# Antibody Fv design against an Actinomycetes MerR regulator

The target is a DNA-binding transcriptional MerR regulator from Actinomycetes.

Target sequence: MLIGELSRRTGVSPRALRYYEEQGLLDVTRKANGYRTYSPDAATVVVRIRRLLDSGLNSDTIRKLLPCIHGDDPGVELCAEVDDLLRNEIRDIRAEIEELTRRHDALTQLLESSDAP

Starting Fv, numbered sequentially along each chain: VH: QVQLLQGGAGLLKPSETLSLTCAVYGGSLIGYIWSWIRQPPGKGLEWIGEINHSGNTKYNPSLESRISISVDTSKNQVFLRVRFVTAADTAVYFCSGDGLTSYDPGPEDIWGQGTMVTVSS VL: DIVMTQSPLSLPVTPGEPASISCRSSQSLLDSDGLNELVWYLQKPGQAPHLLIYLASNRVSGVPGRFSGSGSGTDFTLKISRVEVEDVGVYYCMQTLQTPFTFGQGTKLEIK

All structures and effects on binding described here are computational predictions, not measurements.

## VH Asp98Glu and VL Thr96Gln

VH Asp98Glu with VL Thr96Gln ranks higher than the starting design and becomes the current lead. The longer VH Glu98 keeps the salt bridge to target Arg15 and also packs against it. VL Gln96 grazes the same arginine, whereas threonine had no steady contact. VH Ile33 shifts from target Arg15 to Tyr19, and VL Ser32 gains a hydrogen bond to target Arg30. Better reach toward Arg15 may explain the gain, though neither change is tested alone.

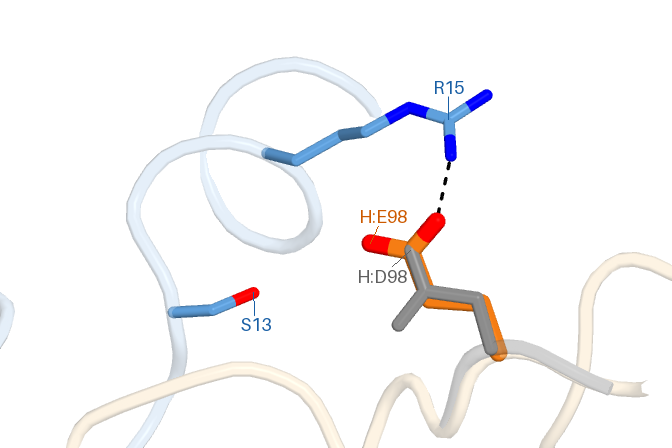
VH Asp98Glu beside target Ser13 and Arg15, with the old side chain gray, the new one orange and target residues blue. In every panel, a dashed line is a polar contact in that particular model; the description keeps to bonds found in a majority of the models.

## VH Leu100Gln and Asp104Tyr

The predicted effect of VH Leu100Gln with Asp104Tyr is negative. In the current lead, VH Leu100 rests against target Ala16 and Tyr19 while its backbone hydrogen-bonds to Tyr20. VH Asp104 only brushes target Gly11. The variant cannot be placed reliably, so its contacts are unknown, but a polar amide may suit leucine's hydrophobic site poorly.

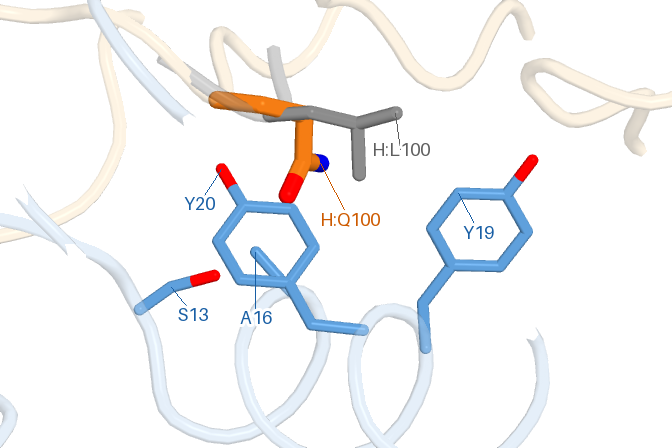
VH Leu100Gln with target Ser13, Ala16, Tyr19 and Tyr20.

## VH His53Asp and Ser54Arg

With VH His53Asp and Ser54Arg, the Fv is predicted to bind much more tightly, and both changes are carried forward. VH Asp53 retains histidine's hydrogen bonds to the side chain and backbone of target Ser59 and now bonds to Tyr19 too. A compact carboxylate is a good acceptor for such hydroxyl and backbone donors.

VH Ser54 scarcely reached the target, whereas Arg54 hydrogen-bonds to target Gln23 and lies against Ser59 and Asp60, despite the nearby positive charge of Arg63. The backbone of VL Gln96 also gains a bond to target Arg15. This richer polar network probably underlies the improvement.

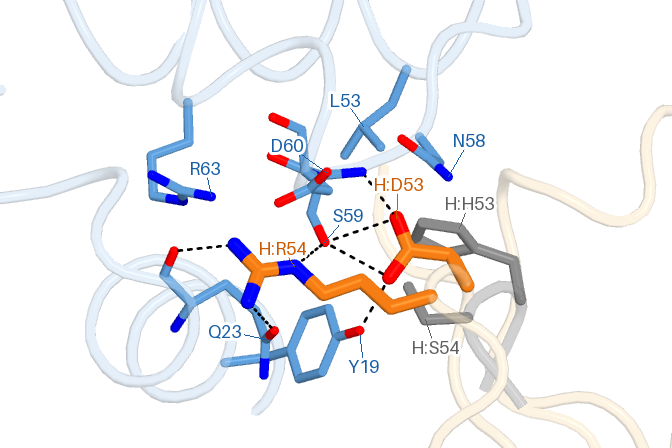
VH His53Asp and Ser54Arg among target Tyr19, Gln23, Asn58, Ser59, Asp60 and Arg63.

## VH Thr101Ile, VH Tyr103Arg and VL Gly34Val

Combining VH Thr101Ile, VH Tyr103Arg and VL Gly34Val is predicted to be strongly damaging. VH Ile101 still meets target Arg50, Leu53 and Asp54, but lacks the hydroxyl that bonded to Asp54. VH Arg103 brings positive charge against target Arg50, and VL Val34 presses on target Tyr35, which glycine hardly reached. The lost bond and the repulsion are both plausible costs.

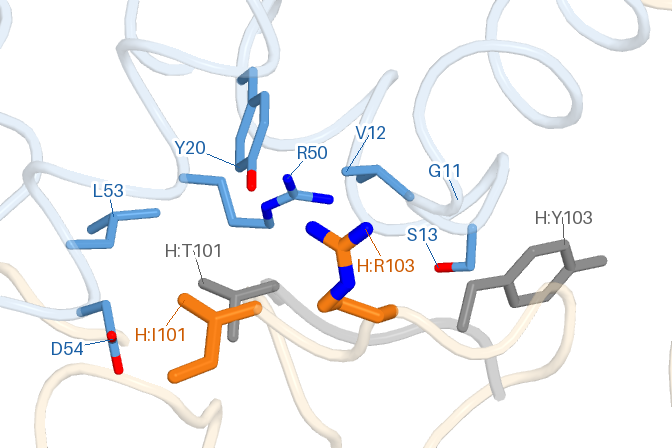
VH Thr101Ile and Tyr103Arg near target Gly11, Arg50, Leu53 and Asp54.

## VH Ile33Leu, VH Tyr103Lys and VL Gly34Ala

The variant carrying VH Ile33Leu, VH Tyr103Lys and VL Gly34Ala ranks lower than the current lead. VH Leu33 preserves packing with target Tyr19, VH Lys103 skims target Gly11 and Arg50, and VL Ala34 meets target Tyr35. VL Gln96 loses its backbone bond to target Arg15. As in the previous variant, a cation at VH 103 accompanies a side chain at VL 34, so either could be unfavorable.

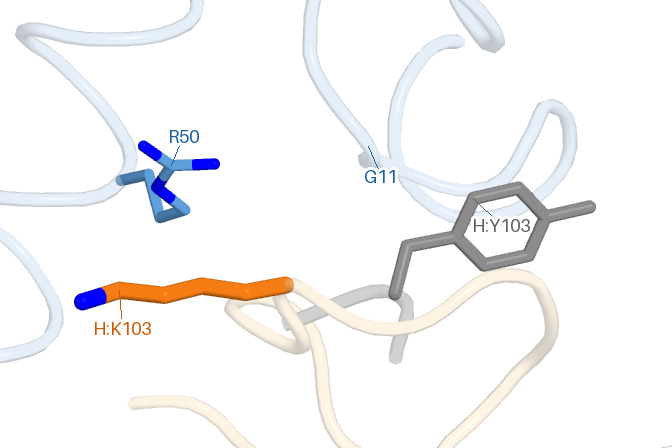
VH Tyr103Lys near target Gly11 and Arg50, with the old binder superimposed on the new pose.

## VH Asp53Glu and VL Ser32Arg

VH Asp53Glu plus VL Ser32Arg is predicted to bind more weakly. VH Glu53 reproduces aspartate's contacts. VL Arg32, however, gives up serine's hydrogen bonds to target Arg30 and Arg36 and places a like charge near Arg30. That makes the VL change the likelier cause, although the longer acid could carry its own cost.

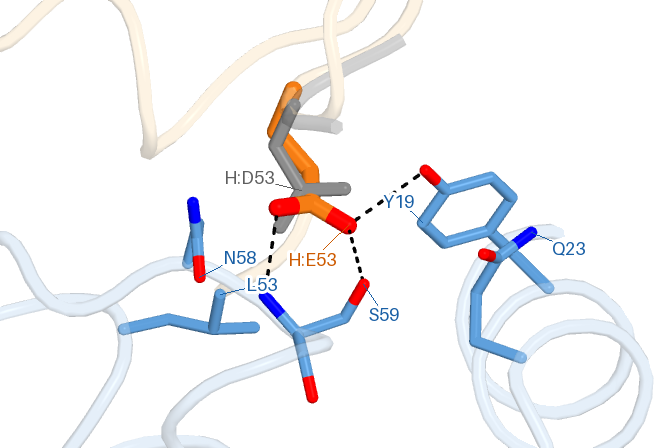
VH Asp53Glu with target Tyr19, Asn58 and Ser59.

## VH Leu100Pro and VL Gly34Ser

Together, VH Leu100Pro and VL Gly34Ser have a large negative predicted effect. No dependable binding geometry emerges. Proline restricts the backbone and lacks an amide hydrogen, so it could disrupt both leucine's packing and the backbone bond to target Tyr20. The contribution of VL Ser34 is unresolved.

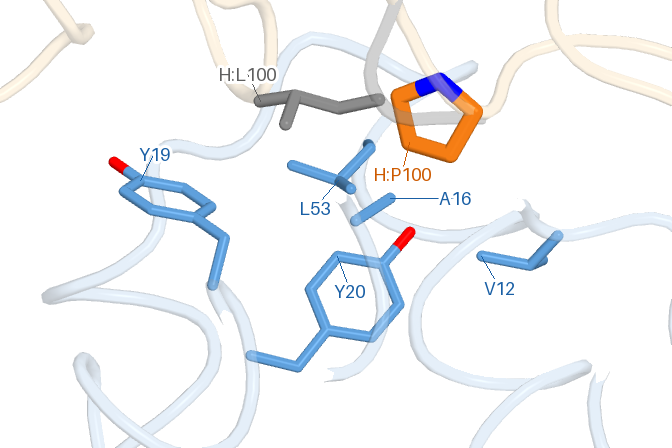
VH Leu100Pro with target Ala16, Tyr19, Tyr20 and Leu53.

## VH Ile33Thr and Leu100Asn

Pairing VH Ile33Thr with Leu100Asn gives a variant that ranks far lower. Both original side chains lie against target Tyr19, and both replacements are more polar. Loss of hydrophobic cover on that ring is a reasonable inference, but the modelled complex is too uncertain to confirm it.

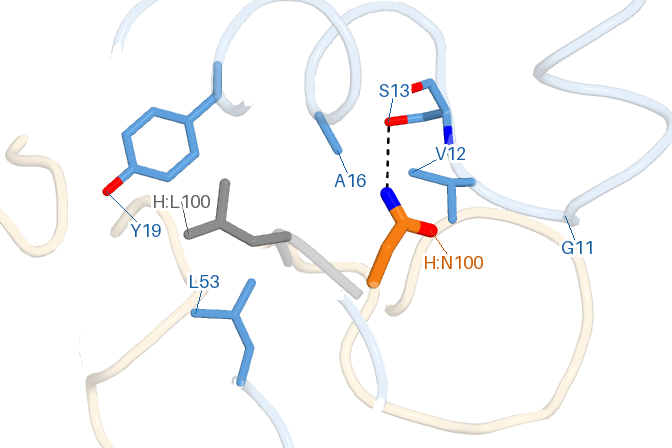
VH Leu100Asn near target Val12, Ala16, Tyr19 and Leu53.

## VH Arg54His and VL Asp33Leu

VH Arg54His with VL Asp33Leu is predicted to be highly damaging. VH His54 keeps the hydrogen bond to target Gln23 and adds another to Ser59. VL Leu33 still contacts target Ile3 and Arg36, but forfeits aspartate's salt bridge to Arg36 and its bond to that residue's backbone. The VL Gln96 bond to target Arg15 also disappears. Removing this acid from an arginine-rich patch looks like the greater cost.

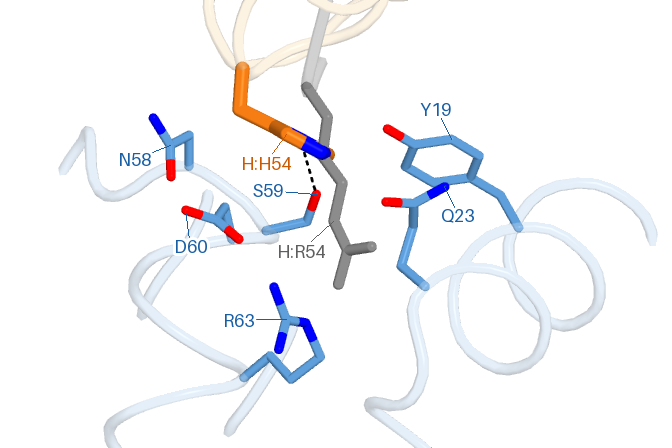
VH Arg54His beside target Gln23, Asn58, Ser59 and Asp60.

## VH Arg54Asn, VL Asp31Trp and VL Ser32Thr

The combination of VH Arg54Asn, VL Asp31Trp and VL Ser32Thr is predicted to be advantageous and becomes the current lead. VH Asn54 keeps the bond to target Gln23, adds bonds to the Asp60 side chain and the Ser59 and Asp60 backbone, and removes the like charge near Arg63.

VL Trp31 trades a salt bridge with target Arg18 for packing across Ile3, Arg18 and Arg36, and aromatic rings generally pair well with arginine. VL Thr32 loses the bond to target Arg30 but bonds to and packs against Arg36. The VL Leu97 backbone gains a bond to target Arg18. Any of the three changes could contribute.

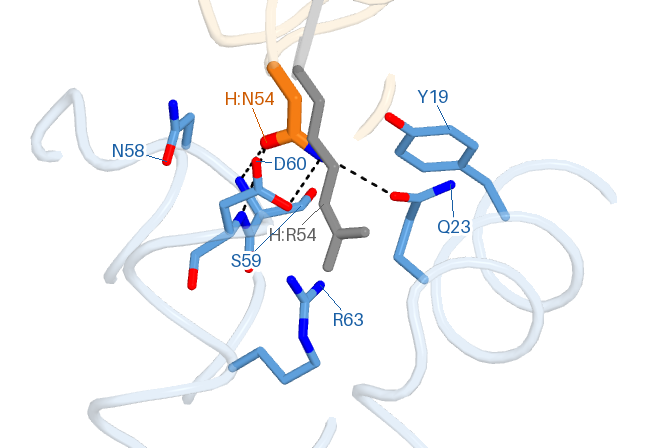
VH Arg54Asn with target Gln23, Ser59, Asp60 and Arg63.

## VH Asn54Thr, VH Pro105Tyr and VL Leu55Phe

With VH Asn54Thr, VH Pro105Tyr and VL Leu55Phe, the design ranks lower. VH Thr54 stays against target Ser59 and Asp60 without asparagine's hydrogen bonds. VH 105 makes no lasting contact as either residue. VL Phe55 extends from target Pro14 onto Arg15 and Arg18.

New salt bridges form elsewhere, but VL Trp31 leaves target Ile3, and VL Asp33 and Leu97 lose hydrogen bonds. These mixed shifts identify no single cause.

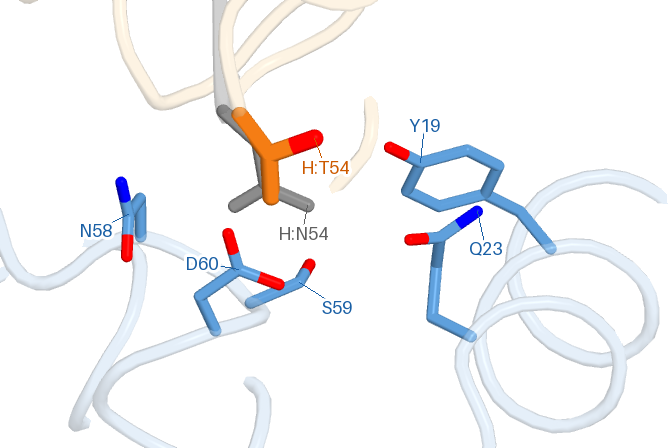
VH Asn54Thr beside target Gln23, Ser59 and Asp60.

## VH Ile30Ser, VH Leu100Ala and VL Thr32Leu

An Fv bearing VH Ile30Ser, VH Leu100Ala and VL Thr32Leu is predicted to bind far more weakly. In the current lead, VH Ile30 covers target Leu53, Gly56 and Asn58, VH Leu100 meets target Tyr19, and VL Thr32 bonds to target Arg36. The changes remove hydrophobic bulk and a bonding hydroxyl, but without a trustworthy pose their roles remain conjecture.

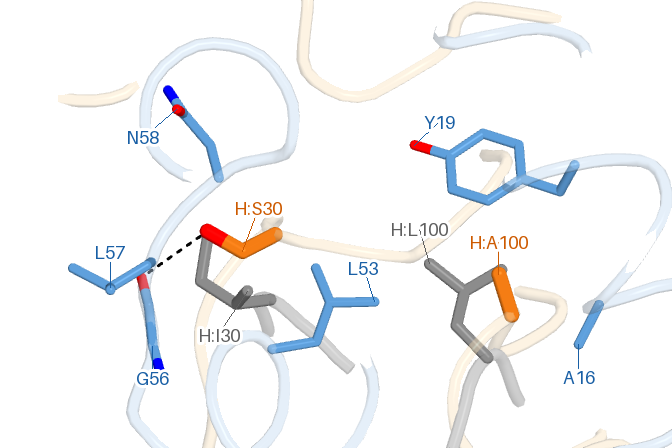
VH Leu100Ala and Ile30Ser with target Ala16, Tyr19, Leu53, Gly56 and Asn58.

## VH Asp53His and Asn54Ser

For VH Asp53His with Asn54Ser, the predicted effect is strongly negative. The replaced pair bonded to target Tyr19, Gln23, Ser59 and Asp60, and the variant has no well-defined placement. This supports the value of that network. Histidine and serine did allow a pose in the starting design, so their effect may depend on the rest of the Fv.

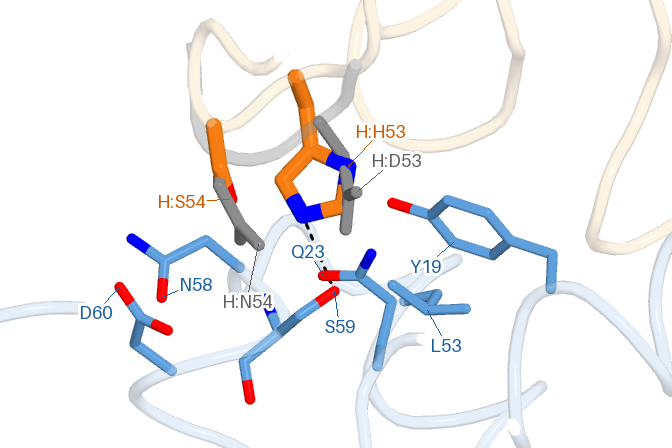
VH Asp53His and Asn54Ser among target Tyr19, Gln23, Asn58, Ser59 and Asp60.

## VH Asn54Thr and Tyr103Met

VH Asn54Thr with Tyr103Met is predicted to be tolerated, ranking about level with the current lead, which is retained. VH Thr54 again drops asparagine's hydrogen bonds. VH Met103 keeps the main-chain bond to target Gly11 but exchanges tyrosine's contacts with Arg50 for packing on Val12, while VL Leu35 gains contact with target Pro14. Either the lost bonds matter little or the new packing compensates.

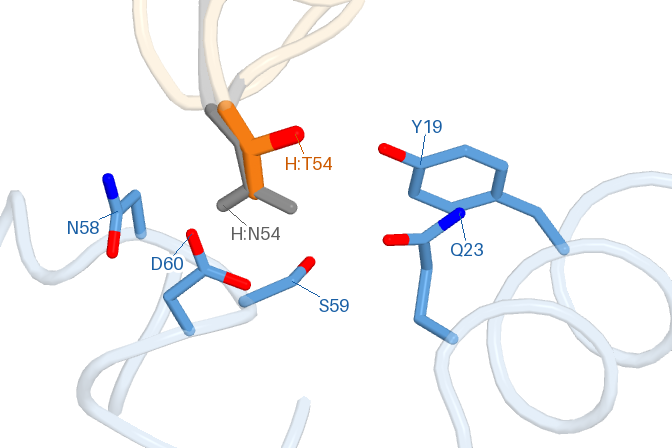
VH Asn54Thr near target Tyr19, Gln23, Ser59 and Asp60.

## The best design and what the target favors

The best design carries VH His53Asp, Ser54Asn and Asp98Glu with VL Asp31Trp, Ser32Thr and Thr96Gln. It ranks far higher than the start, and its interface is predicted with moderate confidence.

Final Fv: VH: QVQLLQGGAGLLKPSETLSLTCAVYGGSLIGYIWSWIRQPPGKGLEWIGEINDNGNTKYNPSLESRISISVDTSKNQVFLRVRFVTAADTAVYFCSGEGLTSYDPGPEDIWGQGTMVTVSS VL: DIVMTQSPLSLPVTPGEPASISCRSSQSLLWTDGLNELVWYLQKPGQAPHLLIYLASNRVSGVPGRFSGSGSGTDFTLKISRVEVEDVGVYYCMQQLQTPFTFGQGTKLEIK

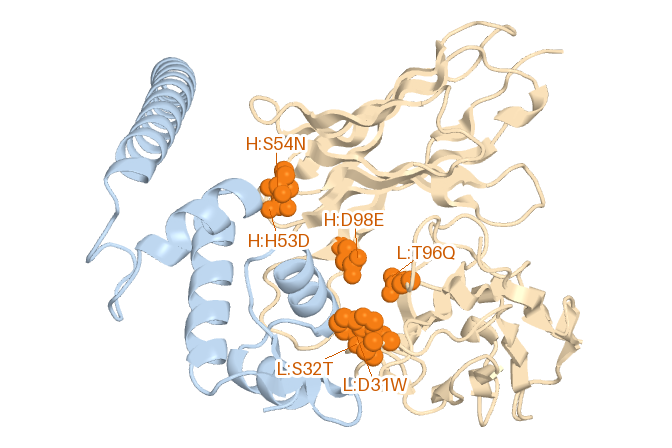
The final complex, with the target pale blue, the binder pale orange and side chains that differ from the start as orange spheres.

Every variant combines changes, so preferences at single positions are inferences. Around target Tyr19 and Leu53, the predictions favor hydrophobic side chains at VH 30, 33 and especially 100, where every variant replacing leucine loses a reliable pose. Next to these, they favor aspartate at VH 53 to bond with target Tyr19 and Ser59. VH 54 appears more permissive, with asparagine, threonine and arginine all appearing in well-ranked designs. A hydroxyl at VH 101 suits target Asp54, and VH 103 accommodates uncharged tyrosine or methionine.

For target Arg15, Arg18 and Arg36, the predictions favor acids at VH 98, VL 33 and VL 37, supported by tryptophan at VL 31, a small hydroxyl side chain at VL 32 and glutamine at VL 96. They argue against positive charge at VL 32 or VH 103, against replacing VL Gly34, and against exchanging the polar groups of VL Asp33 or VH Thr101 for purely hydrophobic ones.